# Mutating an antibody Fv against a Micromonospora DUF3349 protein

The target was a DUF3349 domain-containing protein from Micromonospora.

Target sequence (residues cited without a prefix): MLPSHLIRELETLRRAYPDGVPGEDYLPLLVVLWPDFSDRNLAAVVAELTQGHPVDVNHDATAAVAGRRRPPASDVERVRERLASAGYVVDDGETHE

Starting Fv (heavy chain H: and light chain L:, each numbered sequentially): VH: QVQLVQSGAEVKKPGASVKVSCKASGYDDDYSKTHWVRQAPGQGLEWMGYINLPYPEIKYNEKFRGKATMTSDTSASTAYMELSSLRSDDTAVYYCARDDWLEDDFGYWGQGTTVTVSS VL: DIVMTQSPSTLSASVGDRVTITCKASQDISGDLAWYQQKPGKAPKLLISDADTLQSGVPSRFSGSGSGTEFTLTISSLQPDDFATYFCQQLNKRQRTFGQGTKLEIK

Predicted starting complex, target first:
């Protein structure tokens, strides 16, 4: 069962991808989300979104961020804009650091 | 399952540097992270950051950016943390800890390395 | 950063007492909280994961509860081995933070 605080994040992601996440968006999505989640929470929310497995998500996210399978910056920006349009809030300027 | 052994205690003068090692033995996971935690005398625990041992992904607590440099040697299953430009207030015990894959909590801890900075 | 505030900072108690330590998060962290015990001169030891899940080998007199922003660690009948410092840690975000600690002393 997905923790309650992730249900809101999942709803935002589903709003961005009502028909599922296209293959070309998967790794860019993980890059965009990486800073905002712990390893466990990122794996849980994206696995639920994609009907995948948390272990596979964690492996894919690490590979995308560490540069081995880093997607093009243009794809990352396109996905970032898509999430923003669906109401996804990035962690800058509004955090209580 | 995993055992972490840290390098021995260090006594340094202000302005010097020190490199602490943390060697993992037993079960070794390609995706677990090695975290560094500081504890000044009589004080609480401060998270310093982590390094992903087989992948070059590092996250620093911003407080320690520029003071600490984390590196690893995957072939030796060893993580390192170097502290630069040491000052007396860097005197502390430095722990390494390893998360348990996708558990995020610190299930495995090294014994700690005492770094003393004095003139 | 998510700030973790523990109370009390020091707790004096006798063997056999029930004790409660509180940890408060500055924002909702659901159940993403761990409790650690640290004895003098030793590394911390994980006691409780996921706010309420006791680790293997931890005596059943320890329990955890809470979700969201308020969490408690309870020792139902204090034993001599339990005098130590206790830390909470949030793991909701990639950056970890610890509470400042609660020192449990013998009365």
């Amino acid at each position: 069962m997905l923790p309650s605080h992730l249900i809101r994040e999942l709803e935002t992601l589903r709003r961005a991808y009502p028909d599922g996440v296209p293959g070309e968006d998967y790794l860019p999505l993980l890059v965009v989300l990486w800073p905002d989640f712990s390893d466990r929470n990122l794996a849980a929310v994206v696995a639920e979104l994609t009907q995948g497995h948390p272990v596979d998500v964690n492996h894919d996210a690490t590979a995308a961020v560490a540069g081995r399978r880093r997607p093009p910056a243009s794809d990352v920006e396109r996905v970032r804009e898509r999430l923003a349009s669906a109401g996804y809030v990035v962690d800058d300027g509004e955090t209580h650091e | 399952q995993v055992q972490l052994v840290q390098s021995g205690a260090e006594v340094k003068k202000p302005g010097a540097s020190v490199k602490v090692s943390c060697k993992a033995s037993g079960y070794d996971d390609d995706y677990s992270k090695t975290h560094w935690v500081r504890q000044a005398p009589g004080q609480g625990l401060e998270w310093m950051g982590y390094i992903n041992l087989p992948y070059p992904e590092i996250k620093y607590n911003e407080k320690f950016r520029g003071k600490a440099t984390m590196t690893s040697d995957t072939s030796a299953s060893t993580a390192y943390m170097e502290l630069s430009s040491l000052r007396s207030d860097d005197t502390a015990v430095y722990y390494c800890a390893r998360d348990d894959w996708l558990e995020d909590d610190f299930g495995y801890w090294g014994q700690g390395t005492t770094v003393t900075v004095s003139s | 950063d998510i700030v973790m505030t523990q109370s009390p900072s020091t707790l004096s108690a006798s063997v056999g007492d029930r004790v409660t330590i509180t940890c408060k998060a500055s924002q909702d962290i659901s159940g993403d909280l761990a409790w650690y015990q640290q004895k003098p001169g030793k590394a911390p030891k994980l006691l409780i994961s996921d706010a309420d899940t006791l680790q293997s080998g931890v005596p059943s007199r320890f329990s955890g509860s809470g979700s969201g922003t308020e969490f408690t660690l309870t020792i139902s009948s204090l034993q001599p081995d339990d005098f130590a410092t206790y830390f909470c840690q949030q793991l909701n975000k990639r950056q970890r933070t610890f509470g400042q600690g609660t020192k449990l002393e013998i009365k």

All structures and binding outcomes here were computed, not measured.

## Design 1

H:K33F replaced a lysine salt-bridged to D39, and L:N92H an asparagine hydrogen-bonded to H5 and N41. Predicted binding was greatly reduced. The pose shifted, with H:F33 against V55 and N58 and L:H92 making little contact. Losing the charge pair probably hurt, though either mutation could have been responsible.

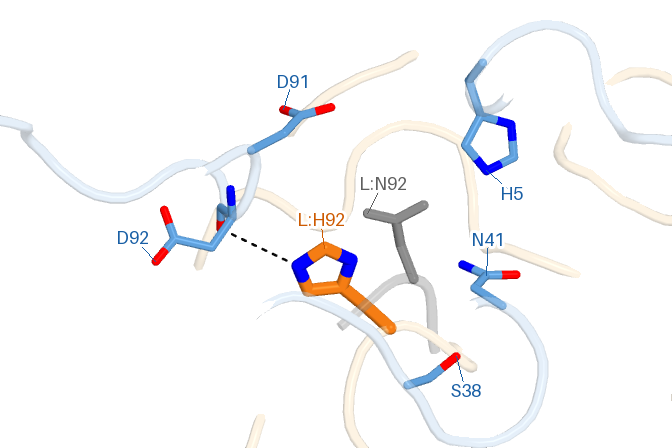
L:N92H near H5, S38 and N41, with the old side chain gray, the new one orange and target residues blue. Throughout, dashed lines are the polar contacts of just the one model drawn; a bond that most other predictions lack is treated as absent in the text.

## Design 2

H:P54L and H:Y55S changed residues beside R68, L:N92S changed the H5 partner, and L:R94W replaced an arginine that paired with D39 and hydrogen-bonded to the W34 and F37 backbones. The design ranked far worse than the start. No reliable pose emerged, so the arginine's loss was only a plausible cause.

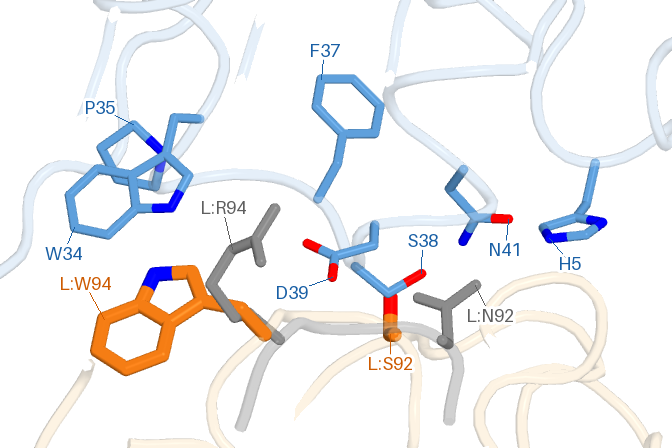
L:R94W and L:N92S with H5, W34, F37 and D39.

## Design 3

H:E103D and H:D104V altered two acids near R40, the second hydrogen-bonded to S38. L:K93T changed a partner of the D36 backbone, and L:R94L the arginine at D39. The modelled interaction got much weaker. Valine still touched R40, and leucine W34 and S38, suggesting that nonpolar contact could not replace the lost polar bonds.

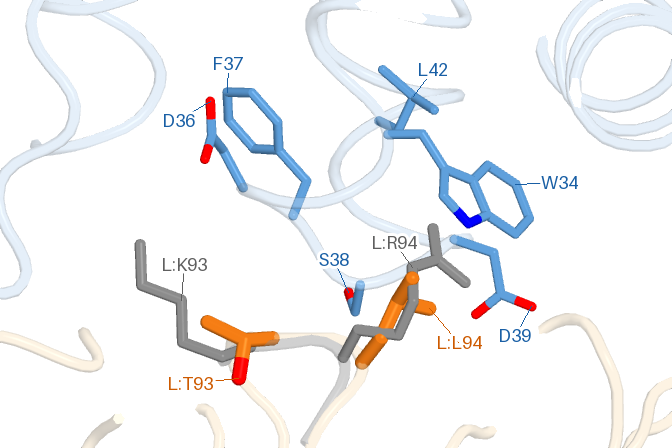
L:R94L and L:K93T beside W34, D36, S38 and D39.

## Design 4

H:D104Y replaced the aspartate bonded to S38 and the R40 backbone, and L:S30Y a serine bonded to H5. Predicted binding was essentially unchanged, and the start remained the current lead. H:Y104 lay against S38 and D39, and L:Y30 against H5. Larger surfaces and less repulsion from D39 may have offset the missing hydrogen bonds.

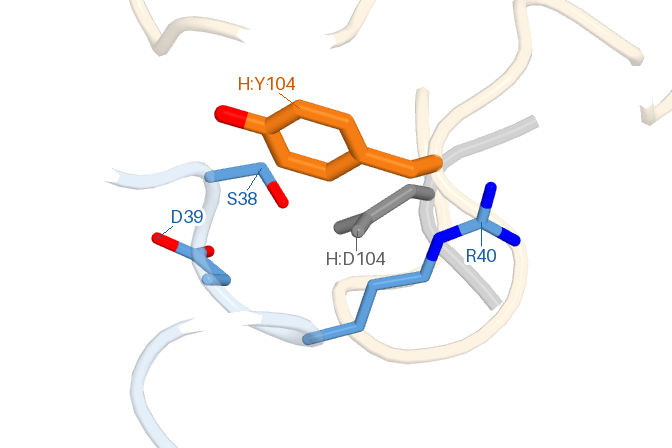
H:D104Y beside S38, D39 and R40.

## Design 5

H:Y31T removed a ring resting on H59, H:D104Q changed the S38 partner, and H:K33Y and L:R94Y replaced both bases paired with D39. This design was predicted to bind far more weakly. Its placement was uncertain, but leaving D39 without a positive partner was a likely cost.

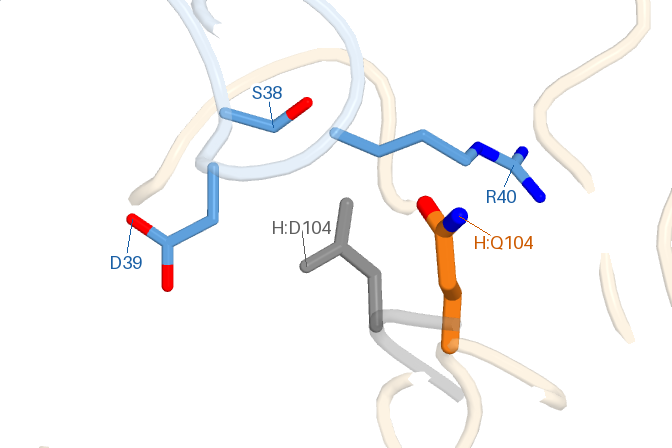
H:D104Q with S38, D39 and R40, the variant laid onto the earlier design's pose.

## Design 6

H:Y31Q and H:Y55D replaced tyrosines touching H59 and T62/R68, respectively, while L:N92L and L:R94I made the H5 and D39 partners aliphatic. Predicted binding fell sharply. Without a dependable pose, contacts could not explain the result, although isoleucine cannot form arginine's side-chain bonds.

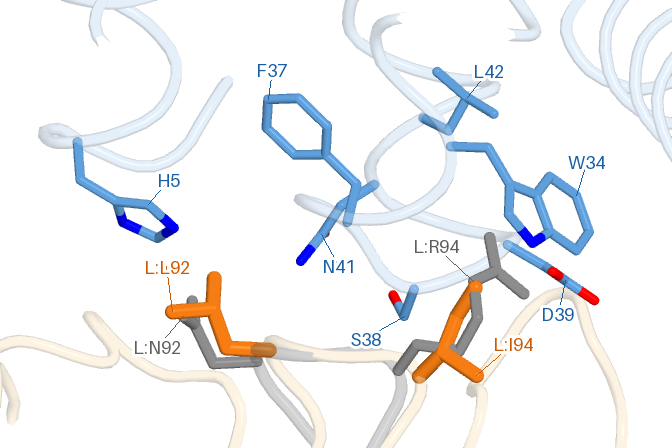
L:R94I and L:N92L with H5, W34, D39 and N41.

## Design 7

H:Y31S shortened the residue against H59, and H:P56T replaced a proline that grazed A66. Predicted binding improved, making this the current lead. H:S31 only brushed N58 and H59, and H:T56 made no consistent contact, but the H:P54 backbone gained a hydrogen bond to R68. Removing the proline may have let CDR-H2 adjust, though neither mutation was tested alone.

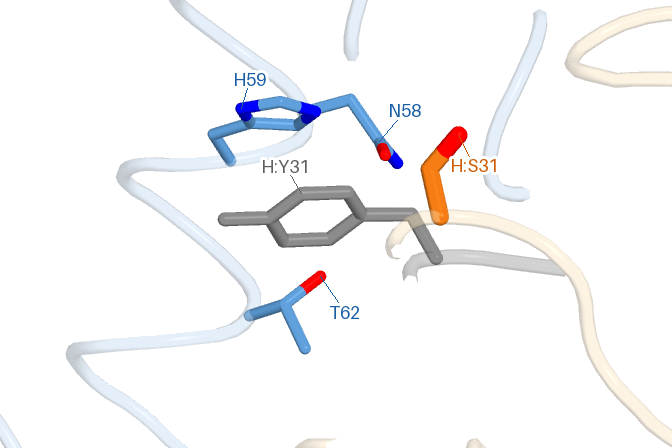
H:Y31S near N58, H59 and T62.

## Design 8

H:K33Y replaced the lysine paired with D39, and H:P54R the proline newly bonded to R68. The pair ranked far worse than the current lead. H:Y33 hydrogen-bonded to D39, while H:R54 found no stable partner. A neutral hydroxyl was probably a poor substitute for the charge, and R68 may have repelled the arginine.

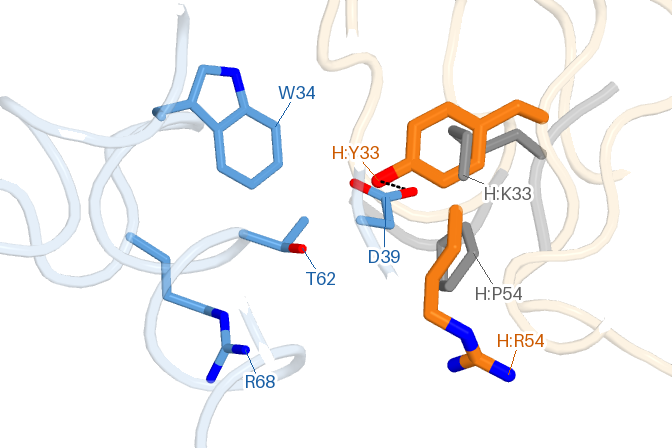
H:K33Y and H:P54R with W34, D39, T62 and R68.

## Design 9

H:D30S and L:Q27R changed marginal contacts with H59 and D91/D92, respectively. H:D104Q and L:R94S changed two residues bonded around S38 and D39. The modelled interaction became much weaker, and the Fv had no well-defined placement. The arginine's loss was again a suspect.

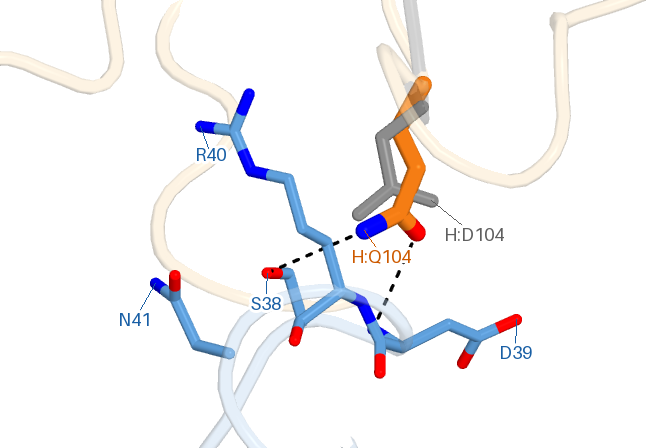
H:D104Q near S38, D39, R40 and N41.

## Design 10

H:Y55E replaced the tyrosine against T62, A63 and R68. H:S31H, H:E103R and L:L91A changed residues that skimmed N58/H59, R40 and S38, respectively. The design ranked better, and all four mutations were carried forward.

H:E55 kept the tyrosine's contacts and added a salt bridge to R68, although the H:P54 bond disappeared. H:H31 rested on H59, the H:R103 backbone bonded to R40, and L:A91 still only skimmed S38. Any of the new contacts could have contributed.

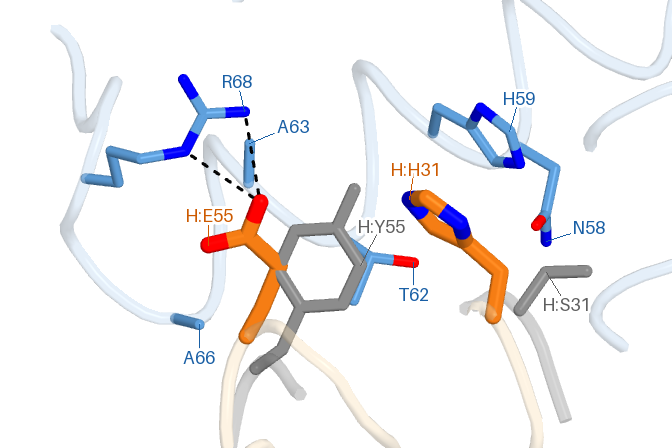
H:Y55E and H:S31H with H59, T62, A63 and R68.

## Design 11

H:E55Y reverted the R68 partner, H:D104E lengthened the acid bonded to S38, and L:D32Y replaced an acid paired with R40. H:S32A changed a residue without steady contact. Predicted binding was reduced. Both tyrosines gave up salt bridges, and H:E104 gained one to R40 but lost the S38 bond. Those losses apparently outweighed the gain.

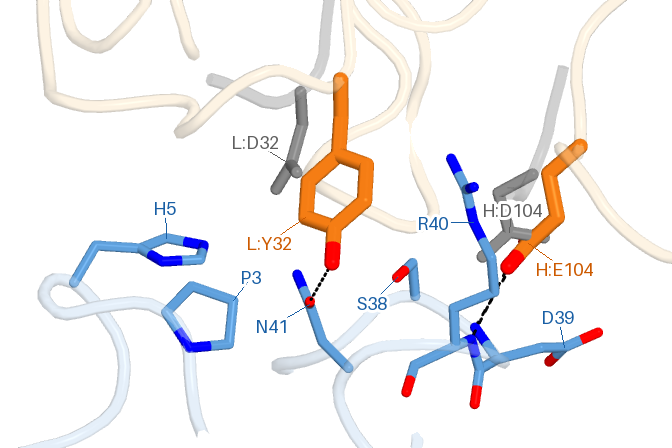
H:D104E and L:D32Y around S38, D39, R40 and N41.

## Design 12

H:R103W and L:D50Q changed R40's backbone and salt-bridge partners, respectively, alongside L:S30Q at H5 and L:R94H at D39. The result ranked far worse. H:W103 lost contact, L:Q30 still touched H5, and L:Q50 hydrogen-bonded to R40. L:H94 kept the backbone bonds and even bonded to D39, suggesting that hydrogen bonds did not make up for two lost charge pairs.

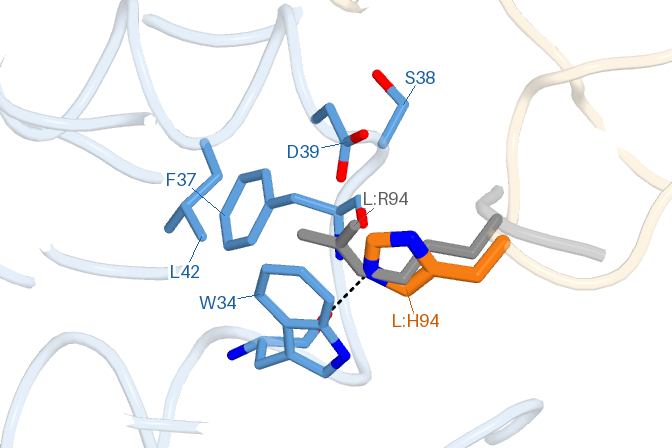
L:R94H among W34, F37, S38 and D39.

## Design 13

H:N52K lengthened a residue just reaching D39 and T62. L:S30Y replaced the serine bonded to H5, and L:N92Y an asparagine whose backbone now bonded to that of S38. This design was predicted to bind more tightly and became the current lead.

H:K52 formed another salt bridge to D39 and hydrogen-bonded to N58 and T62, though H:E55 lost R68. Both tyrosines lay against the target's L6 and bonded to E9, with L:Y92 also touching F37. A ring tipped with a hydroxyl plausibly suited this mixed nonpolar and acidic patch. L:Y30 had reached only H5 in design 4, so any benefit probably depended on its neighbours.

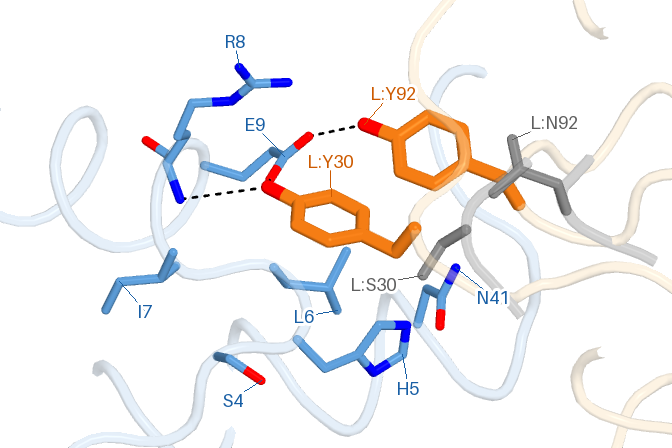
L:N92Y and L:S30Y with the target's H5, L6, R8 and E9.

## Design 14

H:E57K reversed a charge beside W34, D39 and T62. L:Y30Q replaced a ring contacting L6 and E9, and L:D32Q neutralized an R40 partner. Predicted binding dropped steeply. H:K57 traded the T62 bond for one to the E97 backbone. Both glutamines bonded to H5, but L:Q30 missed L6 and E9 and L:Q32 lost the salt bridge, probably costly changes.

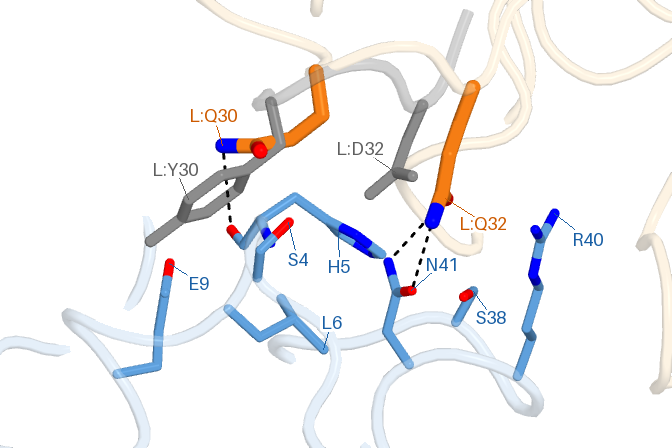
L:Y30Q and L:D32Q near H5, L6, E9 and R40.

## Design 15

H:W101K replaced a tryptophan spanning D39, R40, A43, P54, V55 and N58, while L:Y30T and L:Y92S removed both rings at L6 and E9. The modelled interaction got weaker. H:K101 made no lasting contact, L:T30 touched only H5, and L:S92 kept only its backbone bond to S38. Lost aromatic coverage was the likely reason.

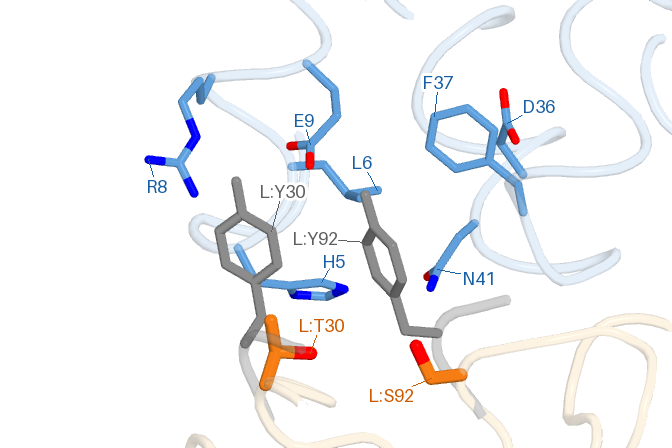
L:Y92S and L:Y30T with H5, L6, E9 and F37.

## Design 16

H:K33Y replaced a D39 partner, H:E57L the glutamate bonded to T62, and L:D32E the aspartate contacting H5, R40 and N41. The design ranked much worse. Leucine nestled against W34, T62, V65 and A66, and L:E32 kept its polar bonds. However, the pose shifted and, although H:Y33 hydrogen-bonded to D39, neither it nor H:K52 formed a salt bridge there, which probably mattered more.

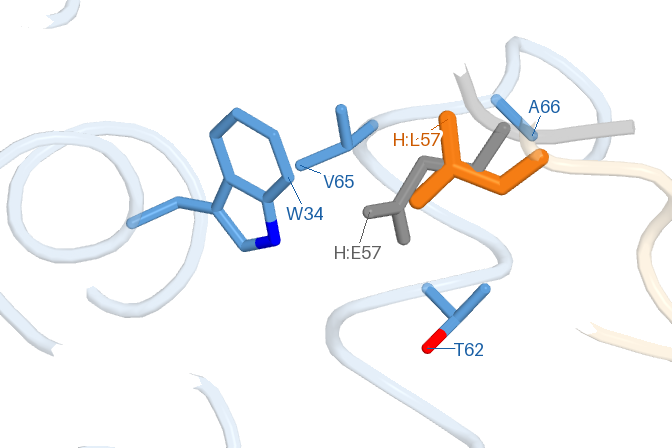
H:E57L beside W34, T62, V65 and A66.

## Design 17

H:K33M put an uncharged chain of similar size opposite D39, and L:D32E lengthened the acid paired with R40. Predicted binding was greatly reduced. Methionine hardly reached D39, whereas L:E32 retained its salt bridge and hydrogen bonds. That pointed to the missing lysine charge, without excluding a cost from the glutamate.

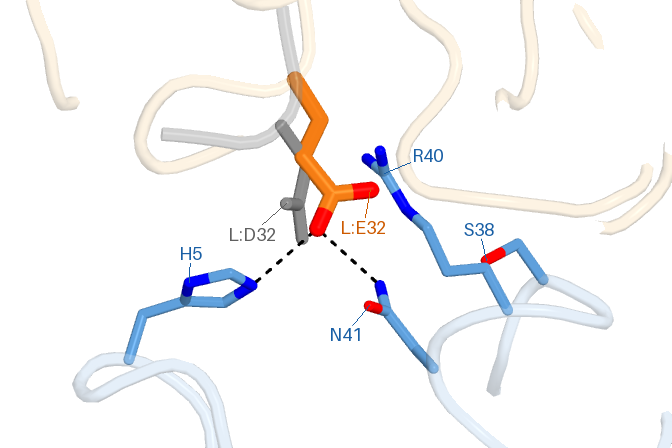
L:D32E with H5, S38, R40 and N41.

## The final design and what the predictions favor

Design 13 was the overall best and ranked far better than the start. It carried H:Y31H, H:N52K, H:Y55E, H:P56T, H:E103R, L:S30Y, L:L91A and L:N92Y, and its interface was confidently modelled.

Final sequence: VH: QVQLVQSGAEVKKPGASVKVSCKASGYDDDHSKTHWVRQAPGQGLEWMGYIKLPETEIKYNEKFRGKATMTSDTSASTAYMELSSLRSDDTAVYYCARDDWLRDDFGYWGQGTTVTVSS VL: DIVMTQSPSTLSASVGDRVTITCKASQDIYGDLAWYQQKPGKAPKLLISDADTLQSGVPSRFSGSGSGTEFTLTISSLQPDDFATYFCQQAYKRQRTFGQGTKLEIK

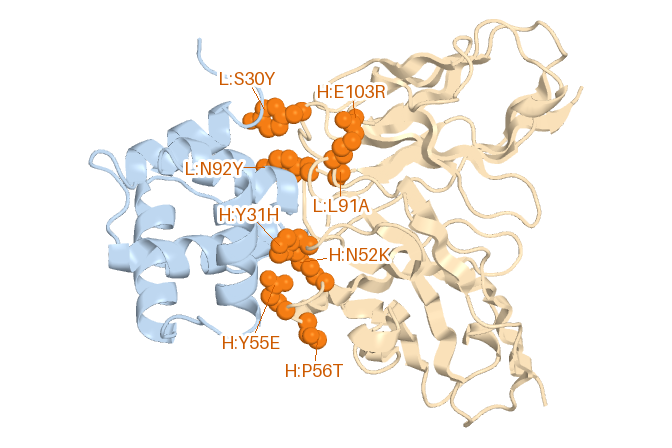
The final complex, with the target pale blue, the binder pale orange and side chains that differ from the start as orange spheres.

Because mutations always came in groups, individual preferences are inferences. Above all, the predictions favor complementary charges around D39 and R40: H:K33, H:K52 and L:R94 facing the aspartate, and L:D32 and L:D50 facing the arginine. L:R94 also supplies hydrogen bonds to the W34 and F37 backbones.

Around that centre, they favor a large aromatic at H:W101 and tyrosines at L:Y30 and L:Y92 that cover the target's L6 while bonding to E9. H:H31 against H59 and H:E57 against W34 and T62 extend the interface.

The main thing to avoid is exchanging the central charges for neutral side chains, even ones that can hydrogen-bond. Every design that replaced H:K33 or L:R94 ranked far worse. Designs that altered L:D32 or stripped the aromatics at H:W101, L:Y30 and L:Y92 were also predicted to bind more weakly.